# Editing a minibinder against a Streptomyces HIT domain-containing protein

Target sequence: MTAASEPAQSRCALCSALSERVVLDLRHAVILLPLRAHIAAKDGGHLVVVPRRHEPSRMRLTPVEMLSMEFGSLIASVALTQVLGTDWFNYQENGNWSVESADRHMHLHVYGRSKEAEVQTYGEALRFPLRVQLDTWHVPSLSRQQAADIREAARSAAGSPDFGLLRDALGELSRPV

Starting binder sequence: MVEEKLKNVAKELAEEEGISEQQALVELLAYIIQADLTNGKKVIETGDPTAERAYERAMEFKREHPEILNIFRR

The predicted pose of the binder on its target:
């Protein structure tokens, strides 16, 4: 059997996201802890929202996937605010421009911004490592307790009365991990 | 109040198009968001008559009730 018989999604880390990185599963979208955070918890934190289906482009998402991604971004924002005290957010798709087209799995970064930030100064543009710095750019991961608190805050936010219409539209939203 | 009005439009659309009320509601909300974020006309031009009707109703609703966008604010 040739390598061509295995679909790109079987090689994709986002498709293979494990329970250790799942914050909340919304069926058609999943909120994940990033494998490597770009924004430290003290600077506001970082969560990722991905469509469950391996889809390179937001332009091809189904209506249910699109709505699920939006709901996921709102839940992620609430969770970061509740657990880390995050003040504001940048929502970014970085395009996976360095990854071959078929291997791309589109994902939305929810980057927290904190007035108490030490590295990602509030009110200034986010700073990302230059290509030559990628191996040495280190952002501390969330502690195990912070990750647990974020999972609980996300689950609670998904049940909030404020999101009743989105919940009604999308049906069953989450299961405890 | 505006959420109940949208649910009523979803019921009407579902009956007209022979789809579930949940599917109608998902499409209405998605198209309301999509028109703000992307070129909604391009998405509708896929040639699906039910999607085109849902888009028309979504845009009509959004014009009449722009406050519906508040459900997407934190």
């Amino acid at each position: 059997m040739t390598a061509a018989s295995e679909p790109a999604q079987s090689r994709c880390a986002l498709c293979s996201a494990l329970s250790e990185r799942v914050v909340l599963d919304l069926r058609h979208a999943v909120i994940l802890l990033p494998l490597r955070a770009h924004i430290a918890a003290k600077d506001g934190g970082h969560l990722v929202v991905v469509p469950r289906r391996h889809e390179p482009s937001r332009m091809r998402l189904t209506p249910v996937e699109m709505l699920s991604m939006e709901f996921g971004s709102l839940i992620a924002s609430v969770a970061l605010t509740q657990v880390l005290g995050t003040d504001w957010f940048n929502y970014q798709e970085n395009g996976n421009w360095s990854v071959e087209s078929a291997d791309r799995h589109m994902h939305l970064h929810v980057y927290g911004r904190s007035k108490e930030a030490e590295v990602q100064t509030y009110g200034e543009a986010l700073r990302f490592p230059l290509r030559v710095q990628l191996d040495t750019w280190h952002v501390p991961s969330l502690s195990r307790q912070q990750a647990a608190d974020i999972r609980e805050a996300a689950r609670s936010a998904a049940g909030s009365p404020d999101f009743g219409l989105l919940r009604d539209a999308l049906g069953e939203l989450s299961r405890p991990v | 109040m505006v959420e109940e009005k949208l649910k009523n439009v979803a019921k009407e659309l579902a009956e007209e198009e022979g789809i579930s009320e949940q599917q109608a509601l998902v499409e209405l909300l998605a198209y309301i968001i999509q028109a703000d974020l992307t070129n909604g006309k391009k998405v509708i031009e896929t040639g699906d008559p039910t999607a085109e009707r849902a888009y028309e109703r979504a845009m009509e609703f959004k014009r009449e009730h722009p406050e519906i966008l508040n459900i997407f604010r934190r």

All structures and binding effects described here were computed, and none was tested experimentally.

## Candidate 1: glutamine 22 to methionine

Gln22, in the binder's second helix, rested against target Ala169 and hydrogen-bonded to its backbone. The edit was predicted to be severely damaging, and no reliable complex emerged. Methionine's nonpolar side chain may have been ill suited to a site beside backbone polar groups.

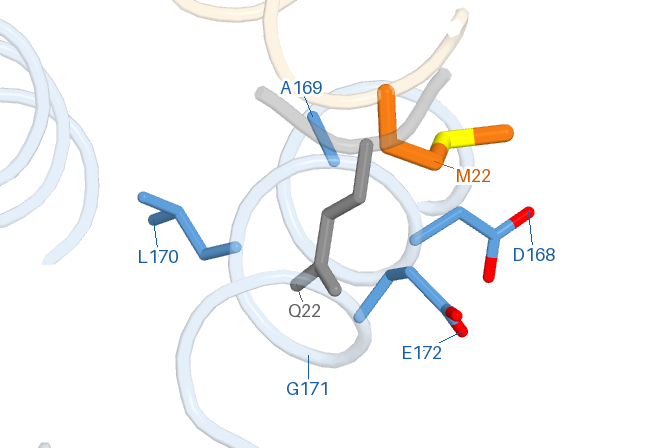
Glutamine 22 to methionine near target Asp168 and Ala169, with the old side chain gray, the new one orange and target residues blue. In every panel, a dashed line is a polar contact in that particular model; the description keeps to bonds found in a majority of the models.

## Candidate 2: leucine 25 to phenylalanine

Binder Leu25, also in the second helix, lay against target Leu165, Asp168 and Ala169. Predicted binding was far weaker, and the binder's placement became uncertain. A rigid aromatic ring probably did not fit the space leucine had filled.

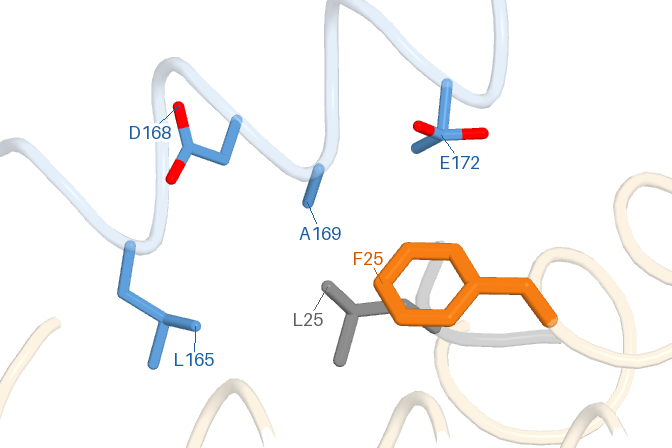
Leucine 25 to phenylalanine beside target Leu165, Asp168 and Ala169.

## Candidate 3: leucine 25 to lysine, valine 26 to phenylalanine, leucine 29 to aspartate

Alongside Leu25, binder Val26 touched target Pro63, Val64 and Ala169, while Leu29 bridged target Leu67 and Leu165. This candidate came out far behind in the prediction, with no dependable binding orientation. Putting charges and a bulky ring into a largely hydrophobic patch was the likely problem, though no single edit could be blamed.

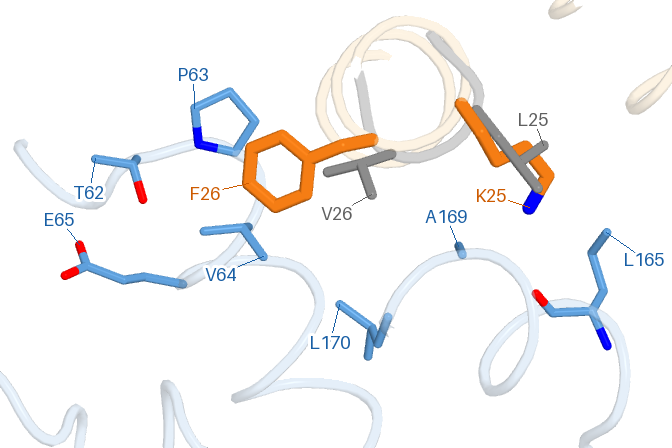
Leucine 25 to lysine and valine 26 to phenylalanine, overlaid on the baseline pose near target Pro63, Val64, Leu165 and Ala169.

## Candidate 4: glutamine 22 to arginine

This edit replaced the binder's hydrogen-bond donor to the backbone of target Ala169. It was predicted to be tolerated, with essentially no change, and the baseline stayed. Arg22 still leaned on Ala169 but lacked the hydrogen bond, so that bond alone could not explain the methionine result. A polar tip may have mattered more.

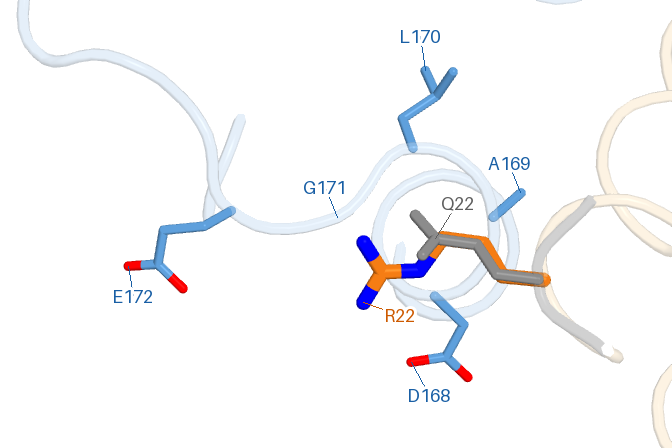
Glutamine 22 to arginine near target Asp168, Ala169 and Leu170.

## Candidate 5: valine 26 to aspartate

Binder Val26 sat among the nonpolar side chains of target Pro63, Val64 and Ala169. The candidate was predicted to bind much more weakly and could not be placed convincingly. Burying a carboxylate there would probably have stripped away its water without supplying a polar partner.

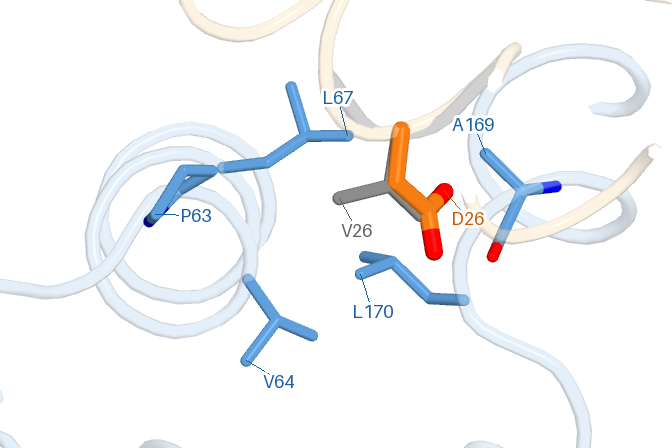
Valine 26 to aspartate, overlaid on the baseline pose near target Pro63, Val64 and Ala169.

## Candidate 6: glutamate 3 to arginine, leucine 25 to valine, glutamate 27 to arginine

Glu3, in the binder's first helix, shared target Leu165 with Leu25, and Glu27 touched target Pro63. The result was a much poorer predicted binder, without a well-defined complex. The shorter valine may have left a gap, but the charge reversals could also have contributed.

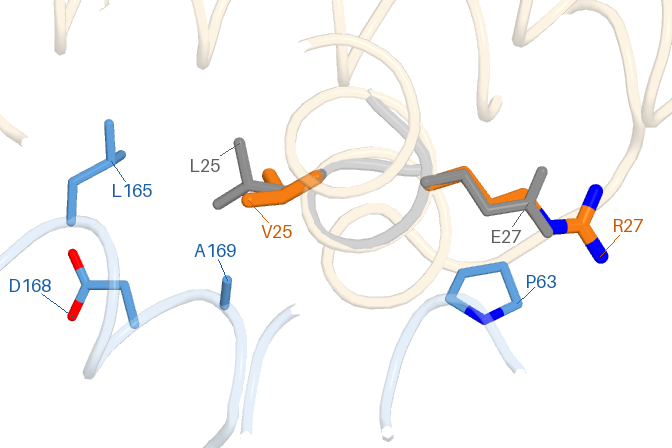
Leucine 25 to valine and glutamate 27 to arginine, overlaid on the baseline pose near target Pro63, Leu165 and Ala169.

## Candidate 7: glutamine 22 to histidine, leucine 25 to phenylalanine, glutamate 27 to tyrosine

Binder Gln22 and Leu25 both met target Ala169, while Glu27 faced target Pro63. Together the edits were predicted to be highly damaging, leaving the binding geometry unresolved. Phe25 had done similar harm alone, so little could be learned about the other edits.

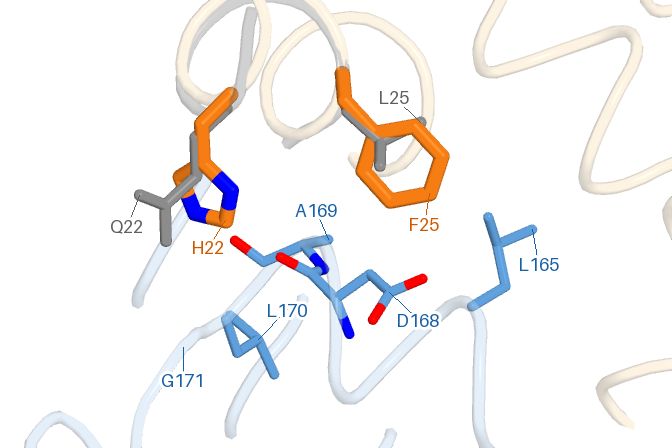
Glutamine 22 to histidine and leucine 25 to phenylalanine, overlaid on the baseline pose near target Leu165, Asp168 and Ala169.

## Candidate 8: isoleucine 33 to arginine, threonine 50 to valine, histidine 65 to asparagine

Ile33, in the binder's second helix, lay against target Glu70. Thr50, in the third helix, and His65, in a loop, had no lasting target contact. Predicted binding was stronger, and this candidate became the baseline.

Arg33 kept the packing and added a salt bridge to Glu70, while Val50 and Asn65 stayed off the interface. Elsewhere, binder Val43 gained contact with target Met59, and Leu25 lost target Asp168. Pairing a positive side chain with an acid plausibly helped, although that edit was not isolated.

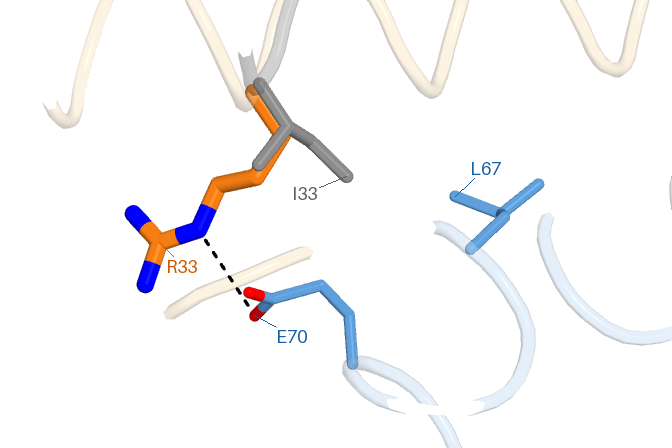
Isoleucine 33 to arginine beside target Leu67 and Glu70.

## Candidate 9: leucine 29 to tryptophan, arginine 33 to tryptophan, phenylalanine 72 to asparagine

Binder Leu29 and the fourth helix's Phe72 both contacted target Leu67, and Arg33 paired with target Glu70. The prediction put this candidate far behind, with no trustworthy placement. Crowding by the tryptophans, loss of the charge pair and loss of Phe72's nonpolar surface were all possible causes.

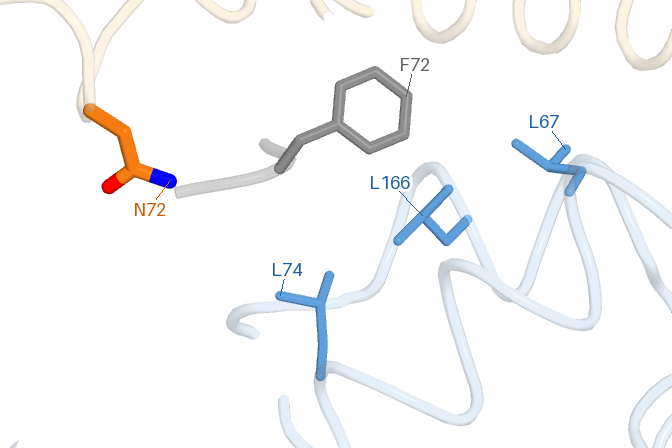
Phenylalanine 72 to asparagine, overlaid on the baseline pose near target Leu67, Leu74 and Leu166.

## Candidate 10: glutamate 27 to tyrosine

Binder Glu27 rested on target Pro63. On its own, this edit was predicted to be advantageous, and it entered the baseline. Tyr27 kept the contact, and binder Ala30 additionally reached target Met66. Aromatic rings stack well against proline, which probably made tyrosine a better partner than a charged glutamate.

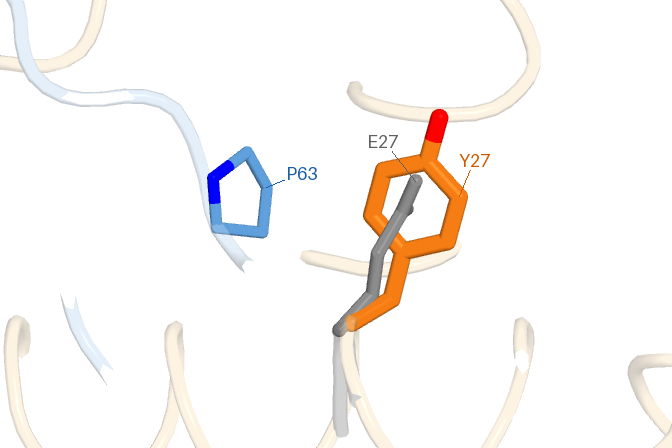
Glutamate 27 to tyrosine beside target Pro63.

## Candidate 11: glutamate 3 to glutamine, alanine 30 to threonine, isoleucine 68 to arginine

Binder Glu3 touched target Leu165, which Ile68 in the fourth helix only grazed. Ala30 sat against target Pro63 and Met66. The candidate was predicted to bind far more weakly.

Gln3 and Thr30 kept their partners, Thr30 added a hydrogen bond to the Pro63 backbone, and Arg68 made no persistent contact. Binder Tyr31 lost Pro63, while Phe72 gained target Leu166. Branched threonine may have strained the helix or its fit, but the contacts did not explain so large a drop.

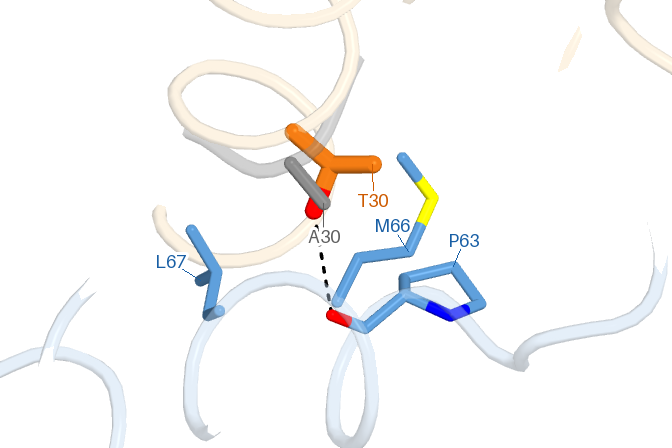
Alanine 30 to threonine beside target Pro63, Met66 and Leu67.

## Candidate 12: leucine 25 to asparagine

In this baseline, binder Leu25 again spanned target Leu165, Asp168 and Ala169. The edit produced a far poorer predicted binder.

Asn25 merely brushed Ala169. Binder Lys7 lost both target Leu165 and its salt bridge to Asp168, and Val26 lost Ala169, although Phe72 gained target Leu166. With the phenylalanine result, this suggested that leucine's shape and hydrophobicity both helped seat the binder against this target helix.

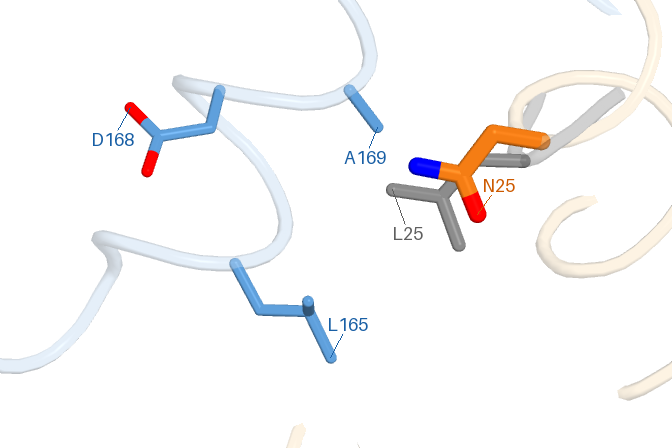
Leucine 25 to asparagine beside target Leu165, Asp168 and Ala169.

## Candidate 13: arginine 33 to lysine, methionine 59 to leucine, asparagine 70 to aspartate

Binder Arg33 formed a salt bridge with target Glu70. The binder's own Met59 and Asn70, in its third and fourth helices, had no stable target contact. This candidate came out ahead in the prediction, and all its edits were carried forward.

Lys33 lay against Glu70 without the salt bridge, and Leu59 and Asp70 remained off the interface. The contacts did not explain the gain, which might have arisen within the binder's fold.

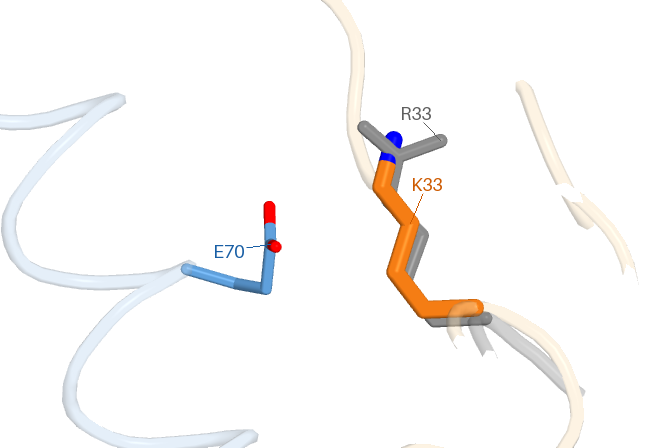
Arginine 33 to lysine beside target Glu70.

## Candidate 14: valine 26 to threonine, leucine 29 to arginine, arginine 74 to lysine

Binder Val26 and Leu29 covered the nonpolar patch around target Val64 and Leu67. The binder's terminal Arg74 lay along target Ser77, Val78, Thr81 and Phe89, hydrogen-bonding to Thr81. Predicted binding fell sharply, and no credible complex formed. Polar groups in the hydrophobic patch were a likely cause, though losing arginine's reach could also have mattered.

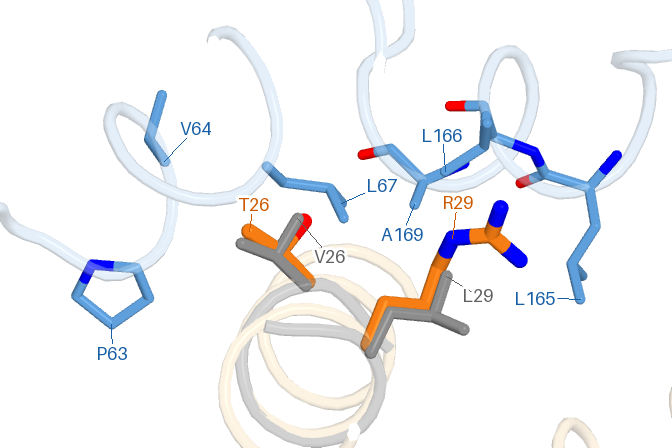
Valine 26 to threonine and leucine 29 to arginine, overlaid on the baseline pose near target Val64, Leu67, Leu165 and Ala169.

## Candidate 15: alanine 30 to leucine, lysine 33 to arginine, isoleucine 44 to tyrosine

Binder Ala30 touched target Pro63 and Met66, Lys33 met target Glu70, and loop residue Ile44 skimmed target Met59 and Met66. The combination was predicted to be damaging.

Leu30 additionally reached target Leu67, Arg33 restored the salt bridge, and Tyr44 settled against Met59. However, binder Tyr31 lost Pro63 and Met66, and Val43 lost Met59. The larger side chains may have displaced their neighbors, offsetting the new contacts.

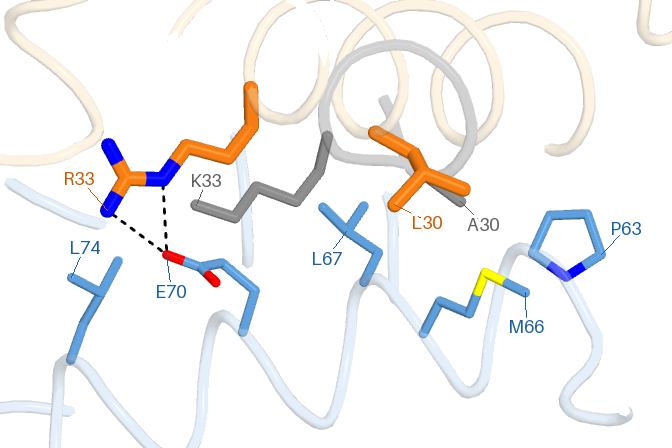
Alanine 30 to leucine and lysine 33 to arginine near target Pro63, Met66, Leu67 and Glu70.

## Candidate 16: lysine 7 to valine

Lys7, in the binder's first helix, lay across target Leu165 and formed a salt bridge with Asp168. Predicted binding was weaker. Val7 scarcely reached Leu165 and could not pair with Asp168, suggesting that lysine's length and charge were both useful.

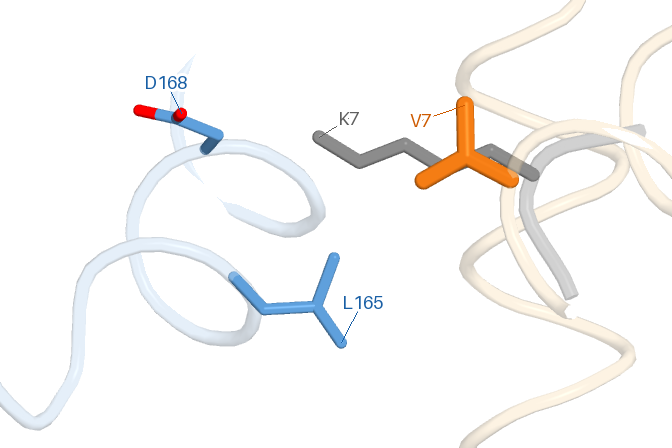
Lysine 7 to valine beside target Leu165 and Asp168.

## The final design and the target's preferences

Candidate 13 was the best overall, with a confidently modeled interface and much stronger predicted binding than the start. It carried Tyr27, Lys33, Val50, Leu59, Asn65 and Asp70.

Final binder sequence: MVEEKLKNVAKELAEEEGISEQQALVYLLAYIKQADLTNGKKVIETGDPVAERAYERALEFKRENPEILDIFRR

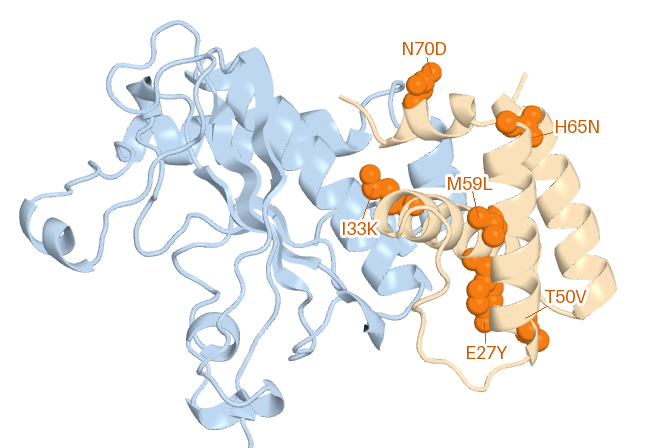
The final complex, with the target pale blue, the binder pale orange and side chains differing from the start as orange spheres.

The predictions favored an aliphatic core on the binder's second helix, with Leu25, Val26 and Leu29 covering target Pro63, Val64, Leu67, Leu165 and Ala169. Around it, they favored an aromatic residue at binder position 27, a long polar one at 22, and lysine at 7 facing target Asp168.

Edits made only in combination gave more tentative support to a small residue at 30 and a positive one at 33, near target Glu70, where a salt bridge was not essential. Binder Phe72 against target Leu67 and Arg74 against target Thr81 and Phe89 extended the interface, though neither was edited alone.

The predictions argued against charged, polar or bulky aromatic replacements in the core, methionine at 22, and added contacts that came at the expense of neighboring ones.